# Fitting a nanobody to a basic, partly hydrophobic surface

The site on this zinc-finger domain-containing protein from a Gammaproteobacteria bacterium posed a mixed chemical problem. Lysines and arginines, which need water or polar partners, lay beside aromatic and aliphatic side chains, which favor burial. A binder had to accommodate both.

Target sequence: MIKRQNLKILKNHETSISCDGDSVSGRHPKIFLTLKDGSAECYYCGKLFVTEDTHEKYLNKARKNFKKNKKNV

Starting nanobody: QVQLVESGGGLVQAGGSLRLSCAASGSISSINDMGWYRQAPGKQRELVAVILLFGTIEYADSVEGRSTISSDNAKNTVYLQLSSLKPEDTAVYYCNALLRRGILSDDYENYWGQGTQVTVSS

Predicted starting complex, target first:
Amino acid sequence: MIKRQNLKILKNHETSISCDGDSVSGRHPKIFLTLKDGSAECYYCGKLFVTEDTHEKYLNKARKNFKKNKKNV
Amino acid sequence: QVQLVESGGGLVQAGGSLRLSCAASGSISSINDMGWYRQAPGKQRELVAVILLFGTIEYADSVEGRSTISSDNAKNTVYLQLSSLKPEDTAVYYCNALLRRGILSDDYENYWGQGTQVTVSS
């Protein structure tokens, strides 16, 4: 099953966040997540929290890969 | 581990439209990014459109405003709607999937479909 994760972008100085779901994914017990290397994923609903810098790094890596992506042997 | 099958290509008159489909199967739960590339005879393969893990969409300048990428994740299928087609859009269109272990990982797997021919007559 191809997944598209729910995403919330956080300011770069944030190191923790709480999650209890949302109206789209449904509510769950509130948990507190500590960001590691600029991201955290909720194991109840799969929501992904990323800092602005981590999100930008991902976009840059993805764009670089697509620009150099060729069908080769 | 991942198979991609394109469909929907064909012959169409200039100004026409086509919808390309890419069905994914196999170990698809870790696919990060999917997209479409095209290669015309004698030219290098170029990006057409990509949809990223978080739903961010990127188009090549040459097709922006004339193409729409979308996905039906329940059907494991990515679509490319092409409109206002020009003879220079004639190419083999390839579906691509990129699987990355983590969102910032440099380690990834790259999968390609067999291609579907799009021919635009004037």
């Amino acid at each position: 099953m191809i997944k598209r994760q729910n995403l919330k972008i956080l300011k770069n100085h944030e190191t923790s966040i709480s999650c209890d779901g949302d109206s789209v994914s449904g509510r769950h017990p509130k948990i507190f997540l500590t960001l590691k290397d600029g991201s955290a994923e909720c194991y109840y609903c799969g929501k992904l929290f990323v800092t602005e810098d981590t999100h930008e790094k991902y976009l840059n890596k993805a764009r670089k890969n697509f620009k150099k992506n060729k069908k080769n042997v | 581990q991942v198979q991609l099958v394109e469909s929907g290509g064909g012959l169409v008159q200039a100004g026409g439209s086509l919808r390309l489909s890419c069905a994914a199967s196999g170990s698809i739960s870790s696919i990060n990014d999917m997209g479409w590339y095209r290669q015309a005879p004698g030219k290098q393969r170029e990006l057409v459109a990509v949809i990223l893990l978080f739903g961010t969409i990127e188009y090549a300048d040459s097709v922006e405003g004339r193409s729409t990428i979308s996905s039906d994740n329940a059907k494991n299928t990515v679509y490319l709607q092409l409109s206002s087609l020009k003879p220079e859009d004639t190419a083999v269109y390839y579906c691509n999937a990129l699987l990355r272990r983590g969102i910032l990982s440099d380690d990834y797997e790259n999968y390609w479909g067999q291609g579907t021919q799009v021919t635009v007559s004037s």

All structures and binding changes here were computed by a model that judged predicted interfaces, and none was measured. Numbering runs sequentially along each chain, without an antibody scheme. Each variant was compared with the parent sequence, the best design up to that point.

## CDR1, CDR2 and the target's N-terminal edge

The CDR1 swaps S30N and I31F were together predicted to be helpful. Neither original residue had a steady contact, whereas N30 lay against target K3 and hydrogen-bonded to target E41, and F31 reached target L48. The longer side chains probably bridged a gap, though their contributions could not be separated. Both entered the parent sequence.

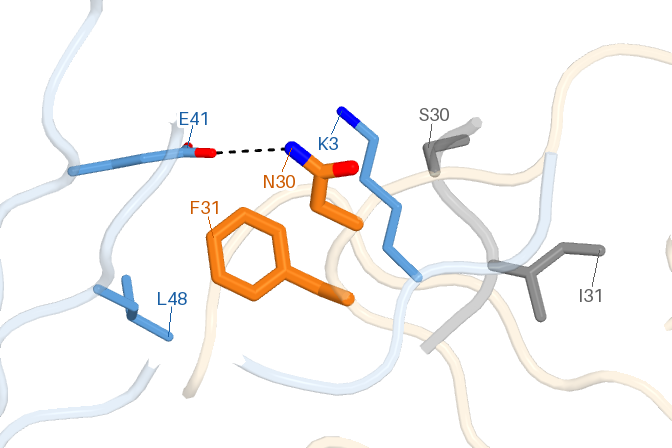
S30N and I31F near target K3, E41 and L48, with the old binder laid onto the new pose, old side chains gray, new ones orange and target residues blue. In every panel, a dashed line is a polar contact in that particular model; a bond that most other predictions lack is treated as absent in the text.

Pairing I57T in CDR2 with L99K in CDR3 was predicted to be harmless. Neither position engaged the target steadily before or after, which may explain the indifference. The parent sequence was retained.

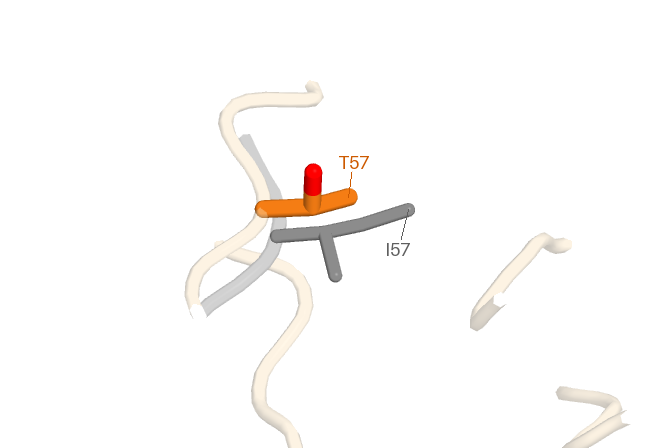
I57T, with no target residue near enough to draw.

With N30Y and the CDR2 swap L52Q, the nanobody was less likely to bind, by the model. N30 had contacted target K3 and E41, while L52 had rested on Y58, A62 and F66 of the target helix. A polar amide may have suited that greasy patch poorly, but the variant had no reliable pose, leaving the cause uncertain.

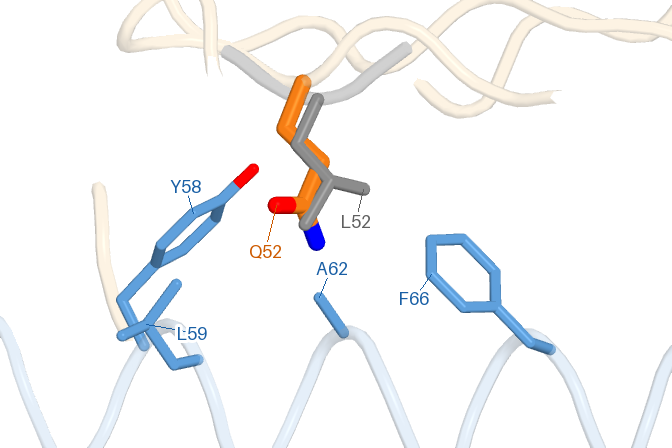
L52Q beside target Y58, L59, A62 and F66.

## CDR3 and the target helix

R100Y, alone in CDR3, was expected to enhance affinity. The arginine had only grazed the helix; tyrosine lay against target Y58 and K61 and hydrogen-bonded to target N65. The ring plausibly offered a better packing surface while removing a positive charge near a lysine. Y100 joined the parent sequence.

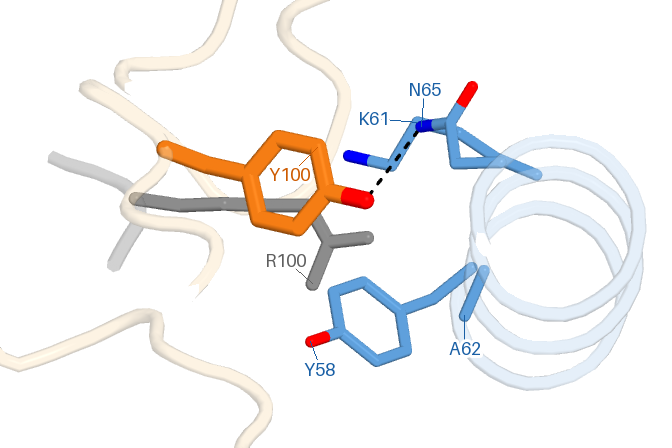
R100Y among target Y58, K61, A62 and N65.

Back in CDR1, N32E left predicted affinity about the same and was not kept. A hydrogen bond to target R4 became a salt bridge, and the glutamate touched target I2, but binder N30 lost its bond to target E41. These changes may have offset each other.

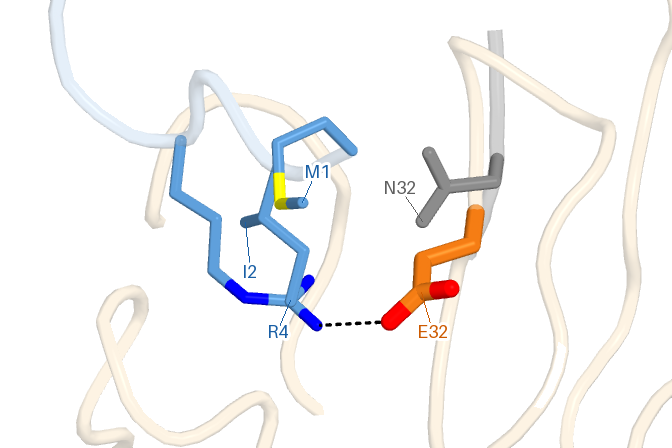
N32E near target M1, I2 and R4.

A variant combining the reversions N30S and Y100R with N110D in CDR3 was predicted to bind more weakly. Each position gave up a hydrogen bond, to target E41, N65 and N69 respectively, and the ring contacts with target Y58 and K61 faded. Since R100Y had helped alone, its reversal probably explained at least part of the loss.

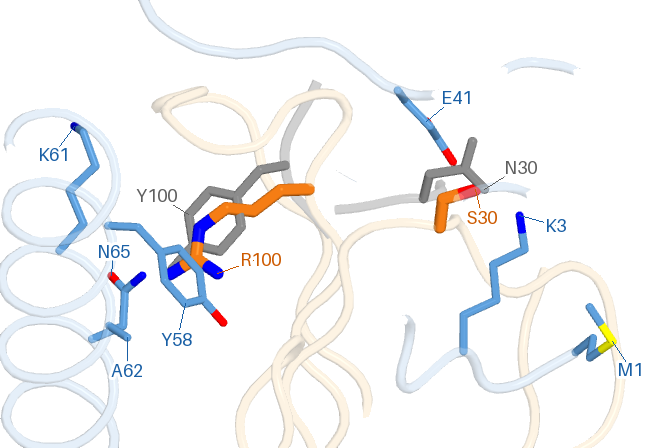
N30S and Y100R with target K3, E41, Y58, K61 and N65.

I28L in CDR1, together with L52D, was computed to be unfavorable. L28 scarcely reached target M1, which I28 had contacted. D52 touched target Y58 but lacked the leucine's contacts with target A62 and F66. Stripping water from a carboxylate beside a nonpolar patch is costly, a plausible cause that this pair did not isolate.

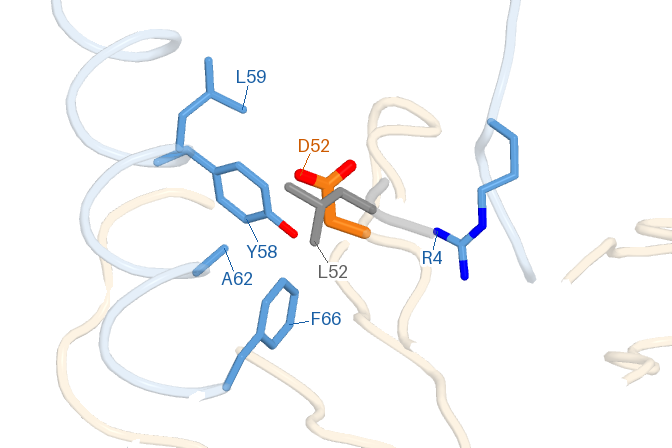
L52D beside target R4, Y58, A62 and F66.

The CDR3 swaps L98I and G102S made no clear difference to predicted binding and were set aside. Isoleucine met target N65 as leucine had, and serine, like glycine, only brushed target K61. These modest changes apparently preserved the local fit.

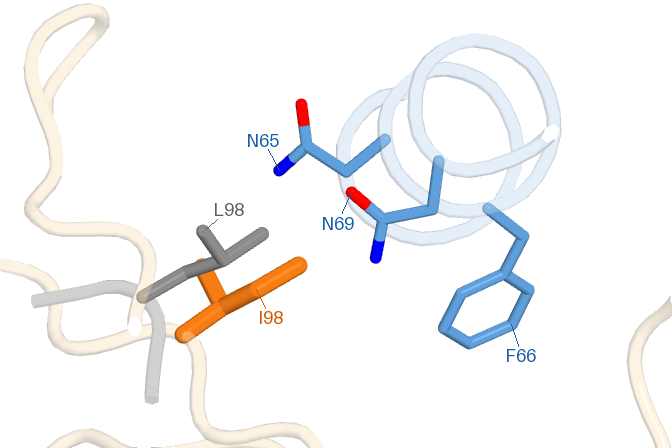
L98I near target N65, F66 and N69.

## The loops between the target's strands and helix

F54Y in CDR2, combined with Y100R, was expected to reduce affinity. Binder F54 had nestled among target L7, L48, V50, H55 and Y58. Tyrosine added a hydrogen bond to target H55 but lost L48 and V50, while R100 again made only glancing contact with the helix. The reversion could have explained the result by itself, so the hydroxyl's effect remained unresolved.

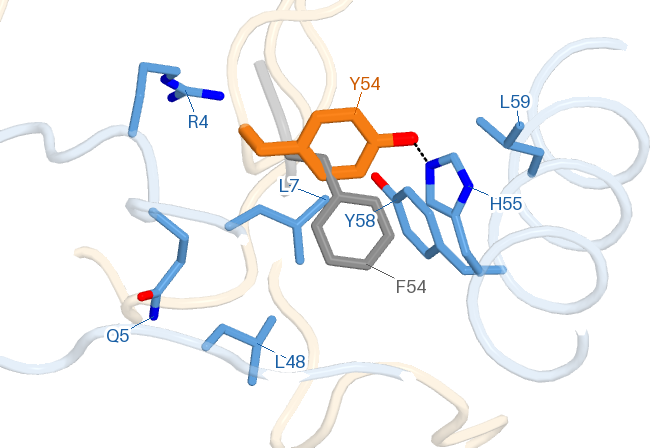
F54Y among target L7, L48, H55 and Y58.

The model rated a variant with L104Y and Y108S, both in CDR3, as less likely to bind. L104 had lain against target T54 and K57, but the bulkier tyrosine hardly engaged the helix. S108 lost the contact that Y108 had made with target N65. Poorer packing at either position could have been responsible.

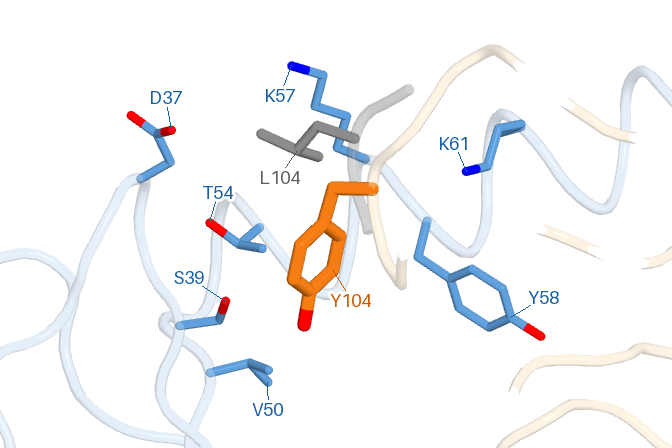
L104Y near target T54, K57, Y58 and K61.

Introducing L53D and F54R into CDR2 was predicted to be harmful. D53 still touched target Y58, but the backbone hydrogen bond to target Q5 disappeared. R54 reached target L7 and I9 while losing L48, V50, H55 and Y58. Two charges were probably poor substitutes for hydrocarbon on this largely nonpolar surface.

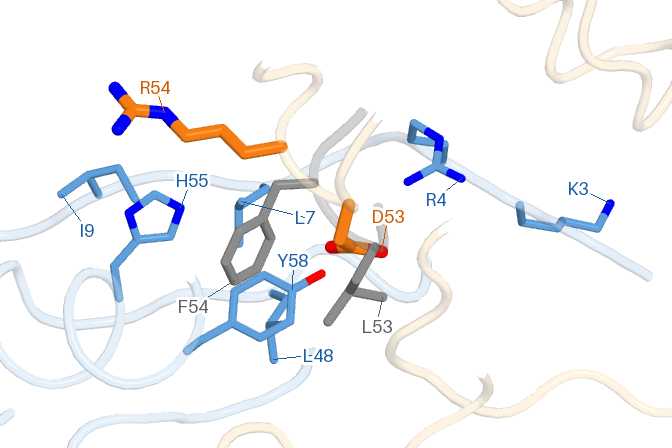
L53D and F54R with target L7, I9, L48, H55 and Y58.

For L52W with L53W, predicted affinity was essentially unchanged. W52 kept target A62 and F66 and added L59 and R63; W53 gained target L48 and a hydrogen bond to Y58. Meanwhile, binder F54 lost target L48. The region seemed to tolerate large hydrophobic groups without rewarding them, and the leucines stayed.

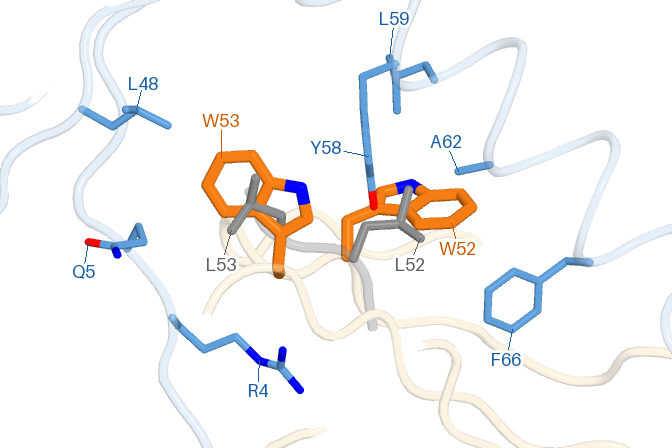
L52W and L53W against target Q5, L48, Y58, A62 and F66.

## The basic N-terminus and the neighboring hydrophobic face

A variant carrying N32D, the CDR2 swap Y59R and L98I was predicted to bind more tightly. D32 replaced a side-chain hydrogen bond to target R4 with a salt bridge, and its backbone bonded to target K3. Nearby, binder F31 gained contacts with target I2. Position 59 had no steady partner either way, and I98 left target N65, only skimming N69.

The shorter acid may have seated CDR1 better than glutamate had, since the salt bridge in N32E brought no gain. No variant isolated N32D, however, and all three swaps passed into the parent sequence.

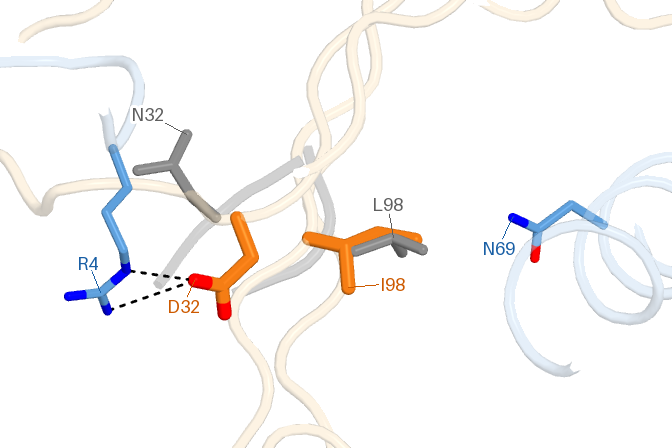
N32D and L98I with target R4 and N69, the old binder laid onto the new pose.

F54Q on its own was computed to be unfavorable. In this parent sequence, the ring had contacted target L7, K8, I9, V50 and H55, of which glutamine kept only L7. This was the most direct evidence that the position benefited from a broad hydrophobic side chain.

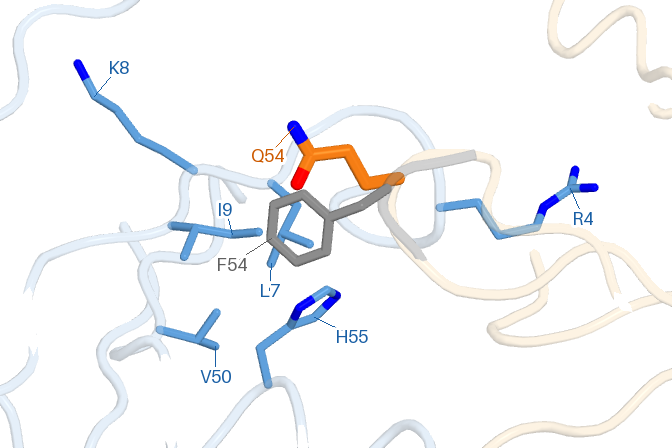
F54Q among target L7, K8, I9, V50 and H55.

The single CDR1 swap D33Y was predicted to be very harmful. D33 had both lain against target Y58 and hydrogen-bonded to it. Tyrosine may have broken that bond and crowded the helix, although the model could not place this variant with confidence, so the mechanism remained a guess.

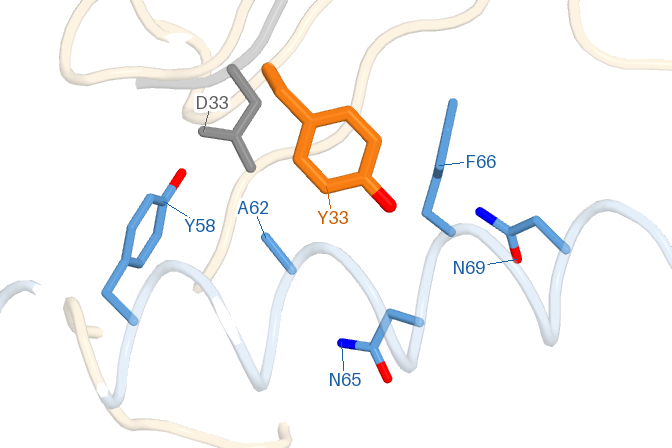
D33Y near target Y58, A62, N65 and F66.

M34V in CDR1, paired with L99K, was expected to enhance affinity, and both swaps were kept. Valine preserved methionine's contacts with target I2 and K3, and binder V78 now reached I2 too. L99 had barely met target R4, whereas K99 formed a salt bridge with target E41 despite lying near R4's like charge. In the earlier variant with I57T, K99 had found no partner and no gain appeared, so any benefit probably depended on its surroundings.

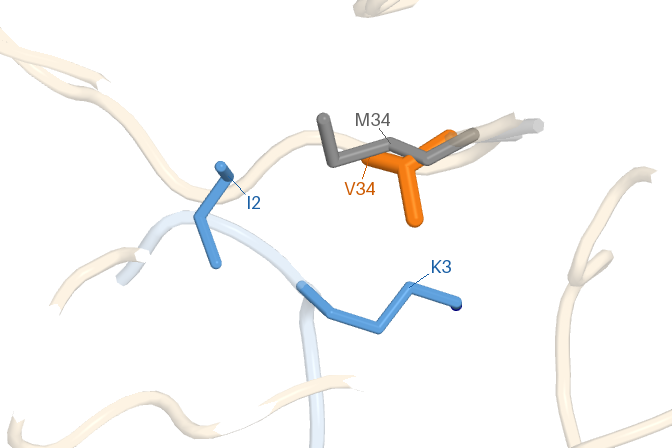
M34V against target I2 and K3.

## The whole interface

The best design carried S30N, I31F, N32D, M34V, Y59R, L98I, L99K and R100Y. By the model, it was far more likely to bind than the starting nanobody, and its interface was predicted with confidence.

Final nanobody: QVQLVESGGGLVQAGGSLRLSCAASGSISNFDDVGWYRQAPGKQRELVAVILLFGTIERADSVEGRSTISSDNAKNTVYLQLSSLKPEDTAVYYCNAIKYRGILSDDYENYWGQGTQVTVSS

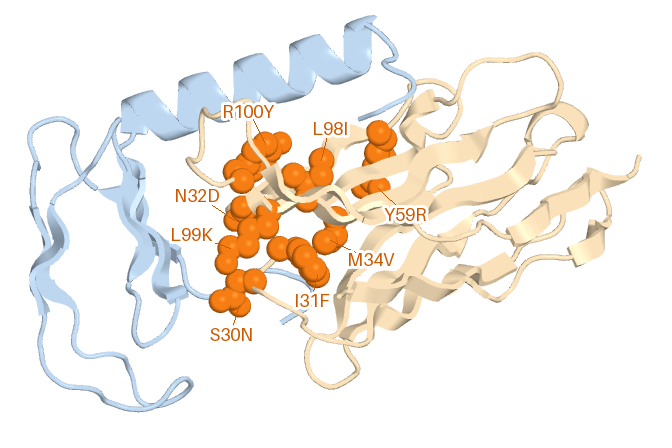
The final complex, with the target pale blue, the binder pale orange and side chains that differ from the start as orange spheres.

The predictions favored a hydrophobic center with well-placed polar groups around it. Single swaps gave the firmest guidance: phenylalanine at binder position 54 for the patch around target L7 and V50, and aspartate at 33 and tyrosine at 100, both against target Y58.

Grouped swaps suggested keeping L52 and L53 nonpolar against the helix and strands, and retaining L104 beside target T54 and K57. They also supported N30, F31, D32 and V34 along target I2 to R4, with K99 paired to target E41. Binder E58 and D106, never varied, formed salt bridges with target R63 and K61.

The changes to avoid, by these predictions, were polar or charged replacements at binder positions 52 to 54, a bulky ring at 33 and arginine at 100. Added bulk or a new salt bridge did not by itself ensure tighter predicted binding.